# Nanobody contacts on the strands of a SiaC family protein

An isoleucine on a strand near the target's C-terminus lies at the centre of this site, where side chains from each CDR of the starting nanobody converge. Polar and charged residues line the neighbouring strands, and a helix borders one side. The target is a SiaC family regulatory phosphoprotein domain-containing protein from Salinivirgaceae, and the sequence shown may be a single domain of it. All structures and binding effects described here come from computation rather than experiment.

Target sequence: MIFNEGDHHKPSIKFDKETGTLSVTGSSYPENAEKVYYPVLDWLSEFDFGQTPKMILHISLKYYNTATSKKLFEIIKKYNQAWKNGQKTEIRWEYMSDDEDMFESGRYYSELVEVPFHFIEIPD

Starting nanobody: QVQLVESGGGLVQAGGSLRLSCAASGFTIDDYVGYWYRQAPGKEREWVAAILPGGDITRYADSVKGRFTISRDNAKNTVYLQMNSLKPEDTAVYYCNVQKLGREPGGLSYWGQGTQVTVSA

Predicted complex (target, then binder):
Amino acid sequence: MIFNEGDHHKPSIKFDKETGTLSVTGSSYPENAEKVYYPVLDWLSEFDFGQTPKMILHISLKYYNTATSKKLFEIIKKYNQAWKNGQKTEIRWEYMSDDEDMFESGRYYSELVEVPFHFIEIPD
Amino acid sequence: QVQLVESGGGLVQAGGSLRLSCAASGFTIDDYVGYWYRQAPGKEREWVAAILPGGDITRYADSVKGRFTISRDNAKNTVYLQMNSLKPEDTAVYYCNVQKLGREPGGLSYWGQGTQVTVSA
Repeated sequence: MIFNEGDHHKPSIKFDKETGTLSVTGSSYPENAEKVYYPVLDWLSEFDFGQTPKMILHISLKYYNTATSKKLFEIIKKYNQAWKNGQKTEIRWEYMSDDEDMFESGRYYSELVEVPFHFIEIPD
Repeated sequence: QVQLVESGGGLVQAGGSLRLSCAASGFTIDDYVGYWYRQAPGKEREWVAAILPGGDITRYADSVKGRFTISRDNAKNTVYLQMNSLKPEDTAVYYCNVQKLGREPGGLSYWGQGTQVTVSA
């Protein structure tokens, strides 16, 4: 399922039902973050987090702005709430090894949630 | 004893193919990210490919995109690197590395001893 194909300003947002993975990939600084993220947030509002396999949120962004930061947290909170309700969810934060700012951005979110939050380093 | 062992290296002519294997023993790789690195003589070690747990997400260095394919078989506790269209520039010692998923970077990580790949003109 594809929520957004992605371009220079907007991330690719896709769900793979075989792996249970919602992926947000690329760069995100759209003019209107609400329009980019509303479809996936609306879809998540009725989403069954109790499915098999485990429901994974995979964030792989090279850059994102403040408006995106707020939308990412809305998504992250849905995965966290499902975890607190006893469902198996997990967040994976991918970052380039030389990008300390992206790593620290992920650490910030990880400290605000109880859901398993794992870091994936991609060497460059 | 915890161990990663690479195999499948050797001598091959340019344009040829090799398949590297990285077998883990003493632990399971299910929750580990798999990596391949290589180091040519006189050069720094460079990253080649990565594969996430589950096997559906892969990443490649630009120098190998389209020629190399990383894969994993968790039932065999093994990570693979299929190398096609090999070039003399691919000559290096290839190292397998796995890193456990965790809330902090620098969690459990294991390295193999390396396997030599030599590509002749």

Numbering runs sequentially along each chain and follows no antibody scheme. Every swap is made in the binder, and each variant is compared with the parent sequence, meaning the best design up to that point.

## The strand face and the CDR3 loop

The first variant combines Ile57Met in CDR2 with Leu101Phe in CDR3. Ile57 rests on target His58, and Leu101 on target His118 and Ile120. Predicted affinity is far lower, and no reliable complex emerges. Either new shape may fit the strand face poorly, but the pairing does not show which.

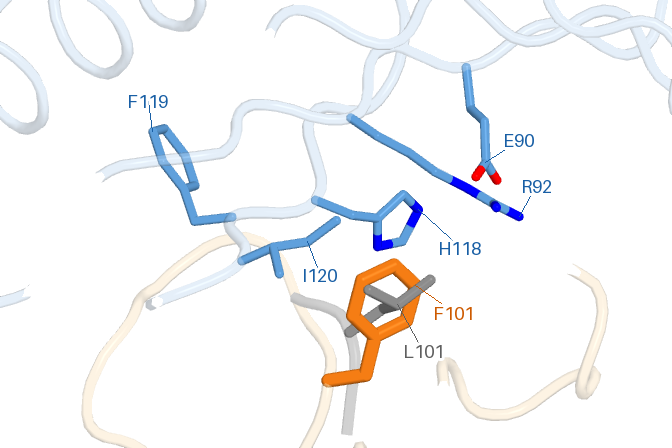
Leu101Phe near target His118 and Ile120, with the old side chain gray, the new one orange and target residues blue. Here and below, any dashes link polar atoms that lie close in one sampled model; some don't hold up in repeat predictions, and the text doesn't count them.

Gly102Ser and Glu104Tyr both fall in CDR3, where Gly102 forms a backbone-to-backbone hydrogen bond with target Phe119 and Glu104 a salt bridge with target Arg107. This variant is predicted to bind better and becomes the parent sequence. Ser102 keeps the backbone bond, while Tyr104 has no persistent target contact. The contacts do not explain the gain, although serine may stiffen the loop.

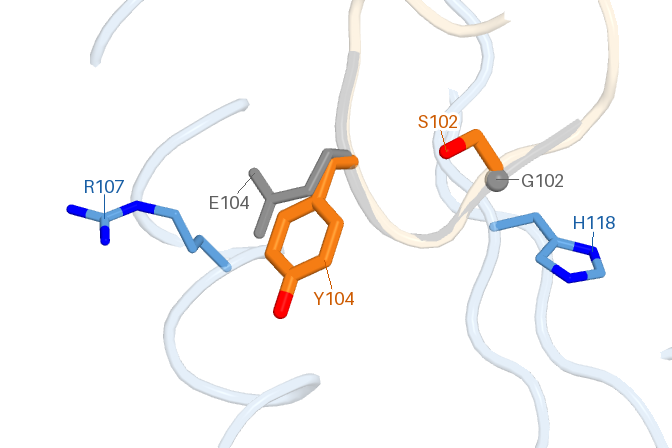
Gly102Ser and Glu104Tyr with target Arg107 and His118.

Arg59Ala and Arg103Ile replace two arginines. In CDR2, Arg59 forms a salt bridge with target Glu94 and lies against target Ile122; in CDR3, Arg103 hydrogen-bonds to the backbone of target Ser110 and Val115. The result is a large predicted loss, with no dependable pose. Neither new side chain can make those polar contacts, so either swap could be responsible.

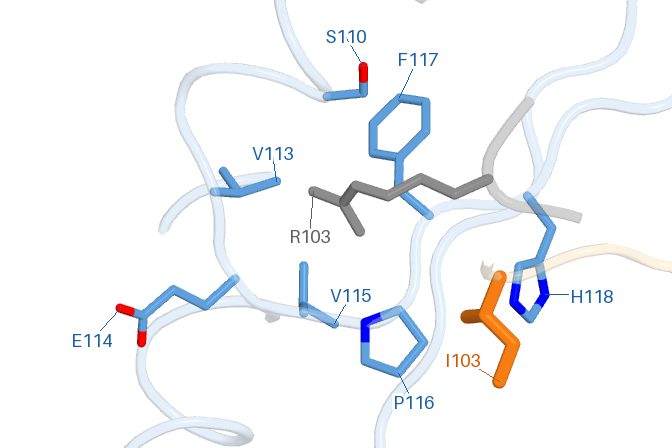
Arg103Ile, laid onto the parent's pose, with target Ser110, Val115 and Pro116.

Arg103Tyr alone changes the residue that bonds to the backbone of target Ser110 and Val115. The variant is far inferior by the score. Tyr103 leans on target Pro116, and the hydrogen bonds are gone. Arginine's long reach and multiple donors probably suit these backbone carbonyls in a way that a rigid ring cannot.

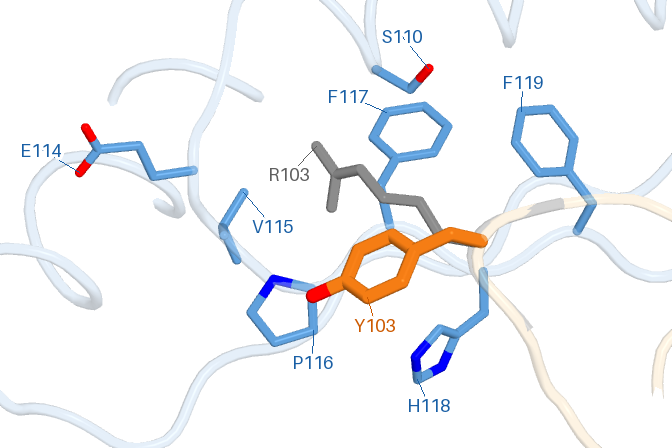
Arg103Tyr with target Ser110, Val115 and Pro116.

Ser102Gly restores glycine at the backbone bond to target Phe119, while Ser109Lys alters a CDR3 residue with no lasting target contact. Binding is predicted to be much worse. The backbone bond survives and Lys109 finds no steady partner, so the contacts leave the loss unexplained. A change in loop flexibility or charge is possible.

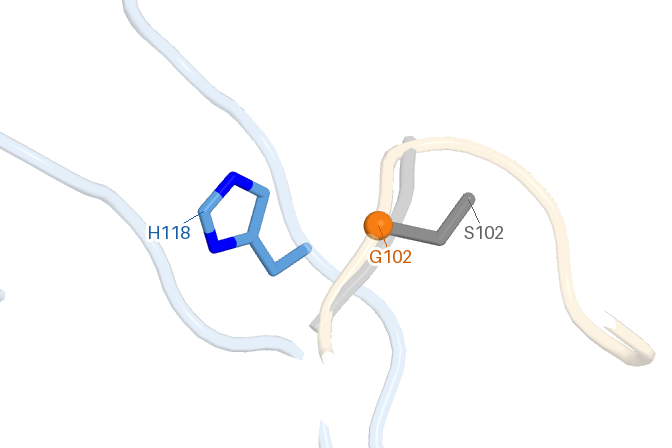
Ser102Gly beside target His118.

## CDR2 and the target's His58 patch

Leu52Tyr is paired with Pro105Trp. Leu52 in CDR2 covers target His58 and Ile120, and Pro105 in CDR3 meets target Phe103 on the helix. Predicted affinity is essentially unchanged, and the parent sequence stays. Tyr52 hydrogen-bonds to target His58 and Glu94 and lies against His58, Arg92 and Ile120, while Trp105 still meets Phe103. Binder Asp56 also no longer sits near the like-charged target Asp16. These apparent benefits may be offset by a cost at position 105.

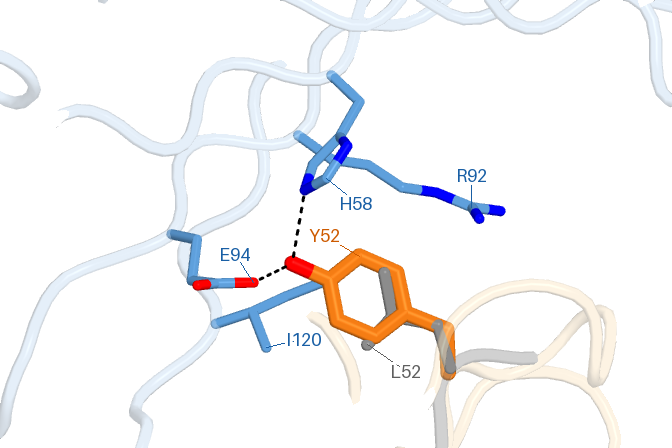
Leu52Tyr with target His58, Arg92, Glu94 and Ile120.

Arg59Pro accompanies Ser102Gly, changing the partner of target Glu94 and Ile122 and the residue bonded to target Phe119. This variant is far inferior by the score and cannot be placed with confidence. Proline cannot form the salt bridge and may distort the binder's backbone, though the glycine could also contribute.

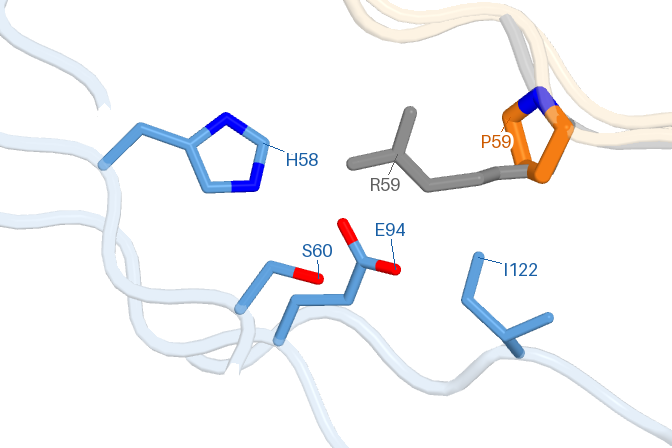
Arg59Pro, laid onto the parent's pose, with target Ser60, Glu94 and Ile122.

Ile57Leu only moves a branch point in the side chain resting on target His58. Predicted affinity is lower. Leu57 still rests on that histidine, so the contacts offer no explanation. Isoleucine's branching next to the backbone may better support the local conformation.

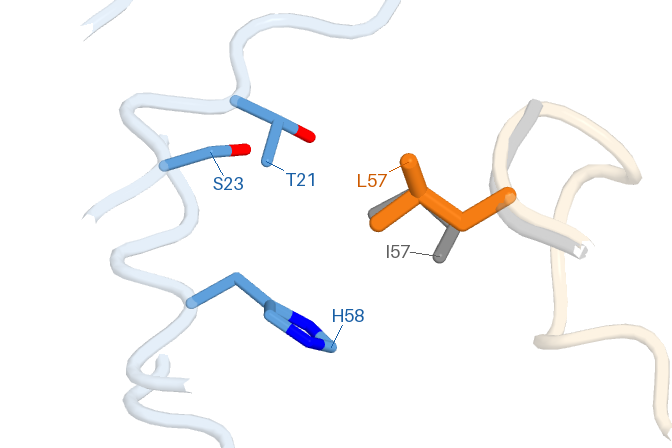
Ile57Leu with target Thr21, Ser23 and His58.

## Around the target's His118 and Ile120

Ser102Gly and Arg103Lys alter adjacent residues, the first bonded to target Phe119 and the second to the backbone of target Ser110 and Val115. The variant is predicted to bind worse. Gly102 retains its bond, but Lys103 only grazes target Phe117, His118 and Phe119, and binder Val33 loses contact with target Ile120. Positive charge alone does not appear to reproduce arginine's bonding, although the two swaps cannot be separated.

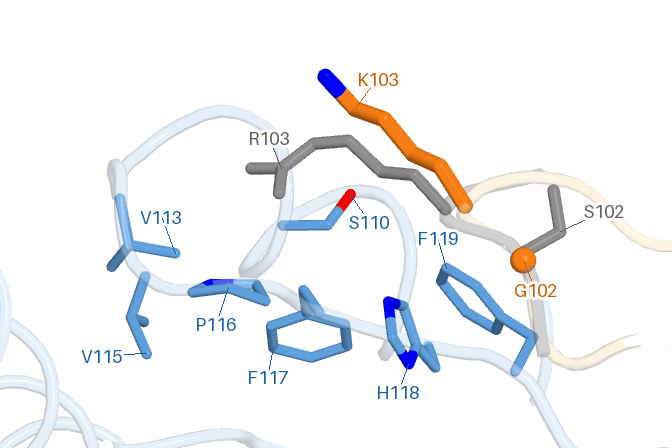
Arg103Lys and Ser102Gly with target Ser110, Val115, Phe117 and Phe119.

Leu101Trp, on its own, enlarges the side chain lying on target His118 and Ile120. A large predicted loss follows, and the model finds no convincing pose. The indole is probably too bulky for this position, which directly precedes the backbone pairing with target Phe119.

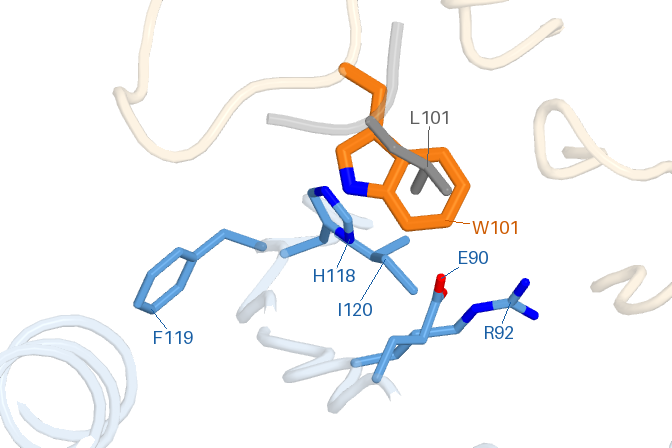
Leu101Trp with target Arg92, His118 and Ile120.

Ile57Ser joins Leu101Trp, so the contact with target His58 changes along with that on His118 and Ile120. Predicted affinity is far lower, again without a trustworthy complex. Tryptophan alone has that effect, so little can be inferred about the serine.

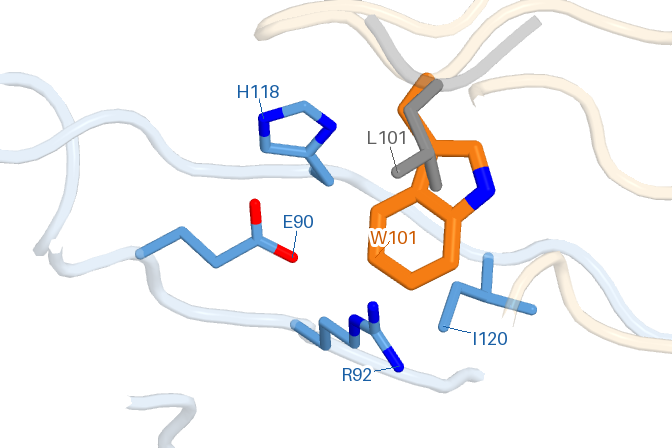
Leu101Trp, in the variant that also carries Ile57Ser, with target His118 and Ile120.

Gly54Phe comes with Arg103Tyr. Gly54 in CDR2 just brushes target Arg92, while Arg103 bonds to the backbone of target Ser110 and Val115. Much weaker binding is predicted. Phe54 settles against target Thr19 and Ile56, but Tyr103 only skims target Phe117 and Phe119. Losing the arginine is probably enough to account for this, leaving the value of Phe54 unknown.

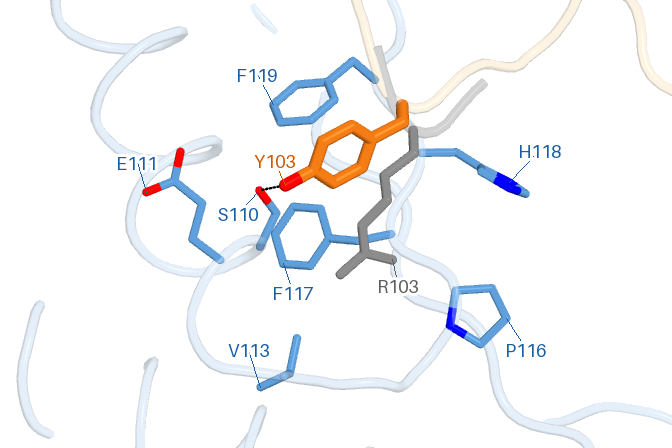
Arg103Tyr with target Ser110, Pro116, Phe117 and Phe119.

Val33Phe in CDR1 and Leu52Gln in CDR2 change residues that both touch target Ile120, with Leu52 also reaching target His58. The variant is far inferior by the score, and its pose is uncertain. Phenylalanine may crowd the isoleucine, while glutamine offers it a less hydrophobic partner.

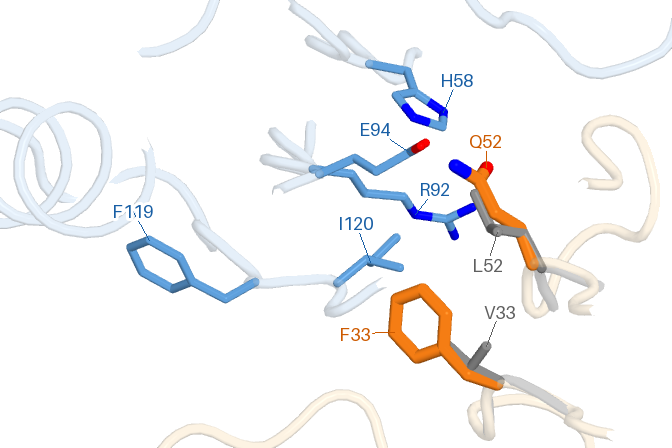
Leu52Gln and Val33Phe, laid onto the parent's pose, with target His58, Glu94 and Ile120.

## The target's Arg92–Glu94 strand and the helix edge

Arg59Leu and Pro105Tyr replace the partner of target Glu94 and Ile122 and the proline against target Phe103. The predicted loss is large, and no reliable arrangement is found. Leucine could in principle cover Ile122 but cannot pair with Glu94. That is a plausible cause, though the tyrosine's share is unresolved.

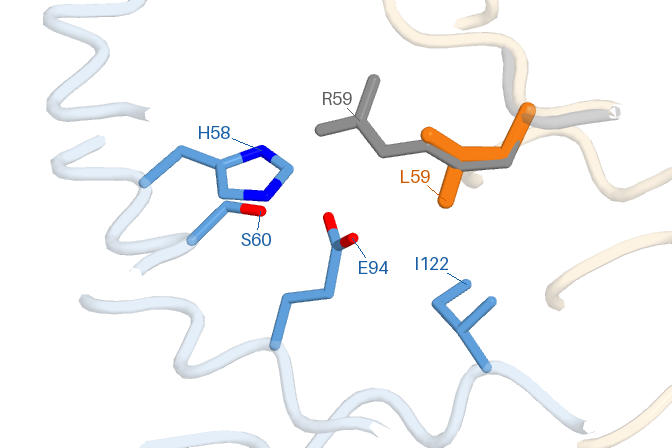
Arg59Leu, laid onto the parent's pose, with target Glu94 and Ile122.

Pro53Asp and Gly54Leu alter neighbouring CDR2 residues, each in only glancing contact with target Arg92. Predicted affinity is higher, and both swaps enter the parent sequence. Asp53 forms a salt bridge with Arg92, while Leu54 lightly touches target Thr19 and Ile56. The charge pair is the likelier source of the gain, but neither swap is tested alone.

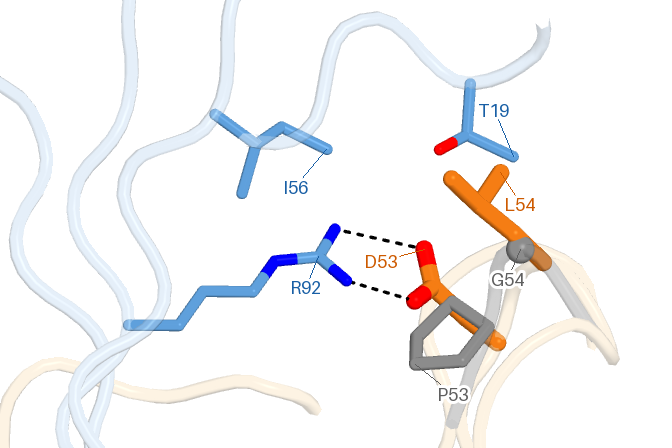
Pro53Asp and Gly54Leu with target Thr19, Ile56 and Arg92.

Asp53Ser changes the new partner of target Arg92, and Leu101Ile reshapes the side chain on target His118 and Ile120. This variant is predicted to bind much worse and has no well-defined pose. Serine lacks the charge for a salt bridge, and isoleucine's branching may disturb the fit on the strand; either could matter.

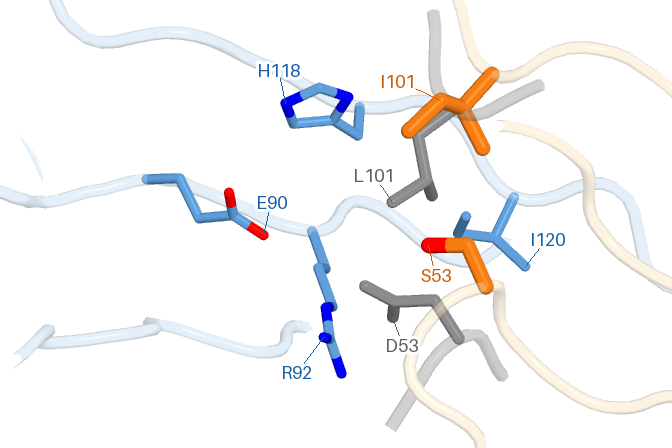
Leu101Ile and Asp53Ser with target Arg92, His118 and Ile120.

Arg59Asn is combined with Pro105Trp, at the contacts with target Glu94 and Ile122 and with target Phe103, respectively. Predicted affinity is far lower, with no credible complex. Trp105 appeared earlier in a variant with no net change, which points toward the loss of Arg59. Asparagine is polar, but probably too short and lacking the charge to replace it.

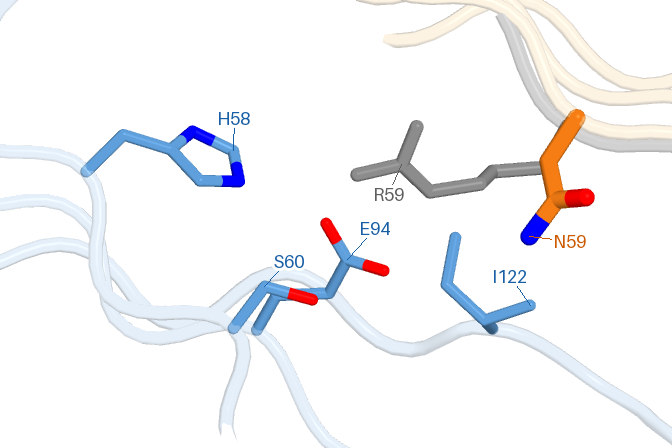
Arg59Asn, laid onto the parent's pose, with target Ser60, Glu94 and Ile122.

Leu52Tyr is now made alone, in a parent where Leu52 rests on target Ile120. The variant is superior by the score and is carried forward. Tyr52 keeps that contact, lies against target His58, and hydrogen-bonds to His58 and Glu94. Its ring likely preserves hydrophobic cover while its hydroxyl reaches the polar neighbours. The earlier neutral result may reflect either Pro105Trp or the different residues then at positions 53 and 54.

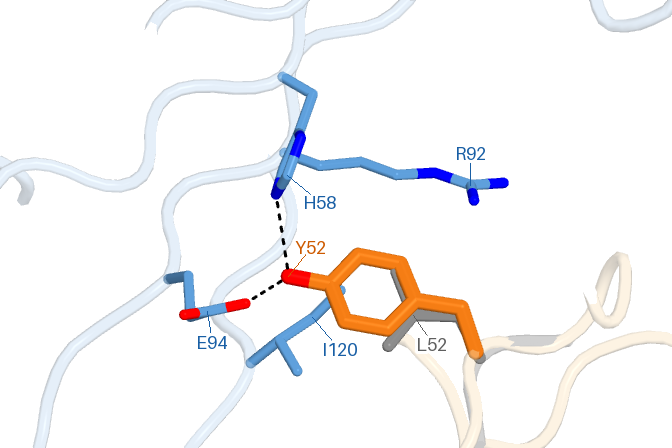
Leu52Tyr with target His58, Arg92, Glu94 and Ile120.

## What the target wants from a binder

The best design overall carries Leu52Tyr, Pro53Asp, Gly54Leu, Gly102Ser and Glu104Tyr. It is predicted to bind far better than the starting nanobody, with a confidently modelled interface.

Final sequence: QVQLVESGGGLVQAGGSLRLSCAASGFTIDDYVGYWYRQAPGKEREWVAAIYDLGDITRYADSVKGRFTISRDNAKNTVYLQMNSLKPEDTAVYYCNVQKLSRYPGGLSYWGQGTQVTVSA

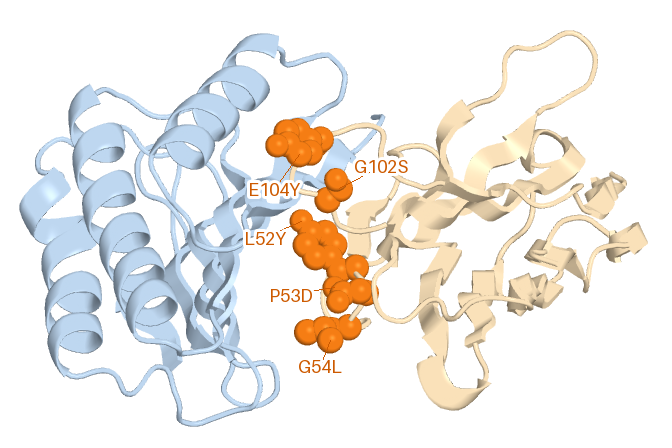
The final complex, with the target pale blue, the binder pale orange and side chains that differ from the start as orange spheres.

The predictions favor modestly sized hydrophobic side chains at binder positions 33 and 101 over target Ile120, with Tyr52 bridging to target His58 and Glu94. Around this centre they favor complementary charges: binder Asp53 opposite target Arg92, and binder Arg59 opposite target Glu94. Binder Arg103 supplies hydrogen bonds to the backbone of target Ser110, Val113 and Val115, and isoleucine is preferred to leucine at binder position 57.

The favored design also pairs binder Ser102 with the backbone of target Phe119 and keeps binder Pro105 on target Phe103. Binder Tyr35, Tyr37 and Trp47, never varied, hold the target's Glu121–Pro123 stretch.

The predictions argue against tryptophan at binder position 101 and tyrosine at 103. Every other variant that replaces Leu101, Arg59 or Arg103, or restores Gly102, also shows a predicted loss, although each carries a second swap. Those changes are best avoided in favor of compact packing at the centre and well-matched polar groups around it.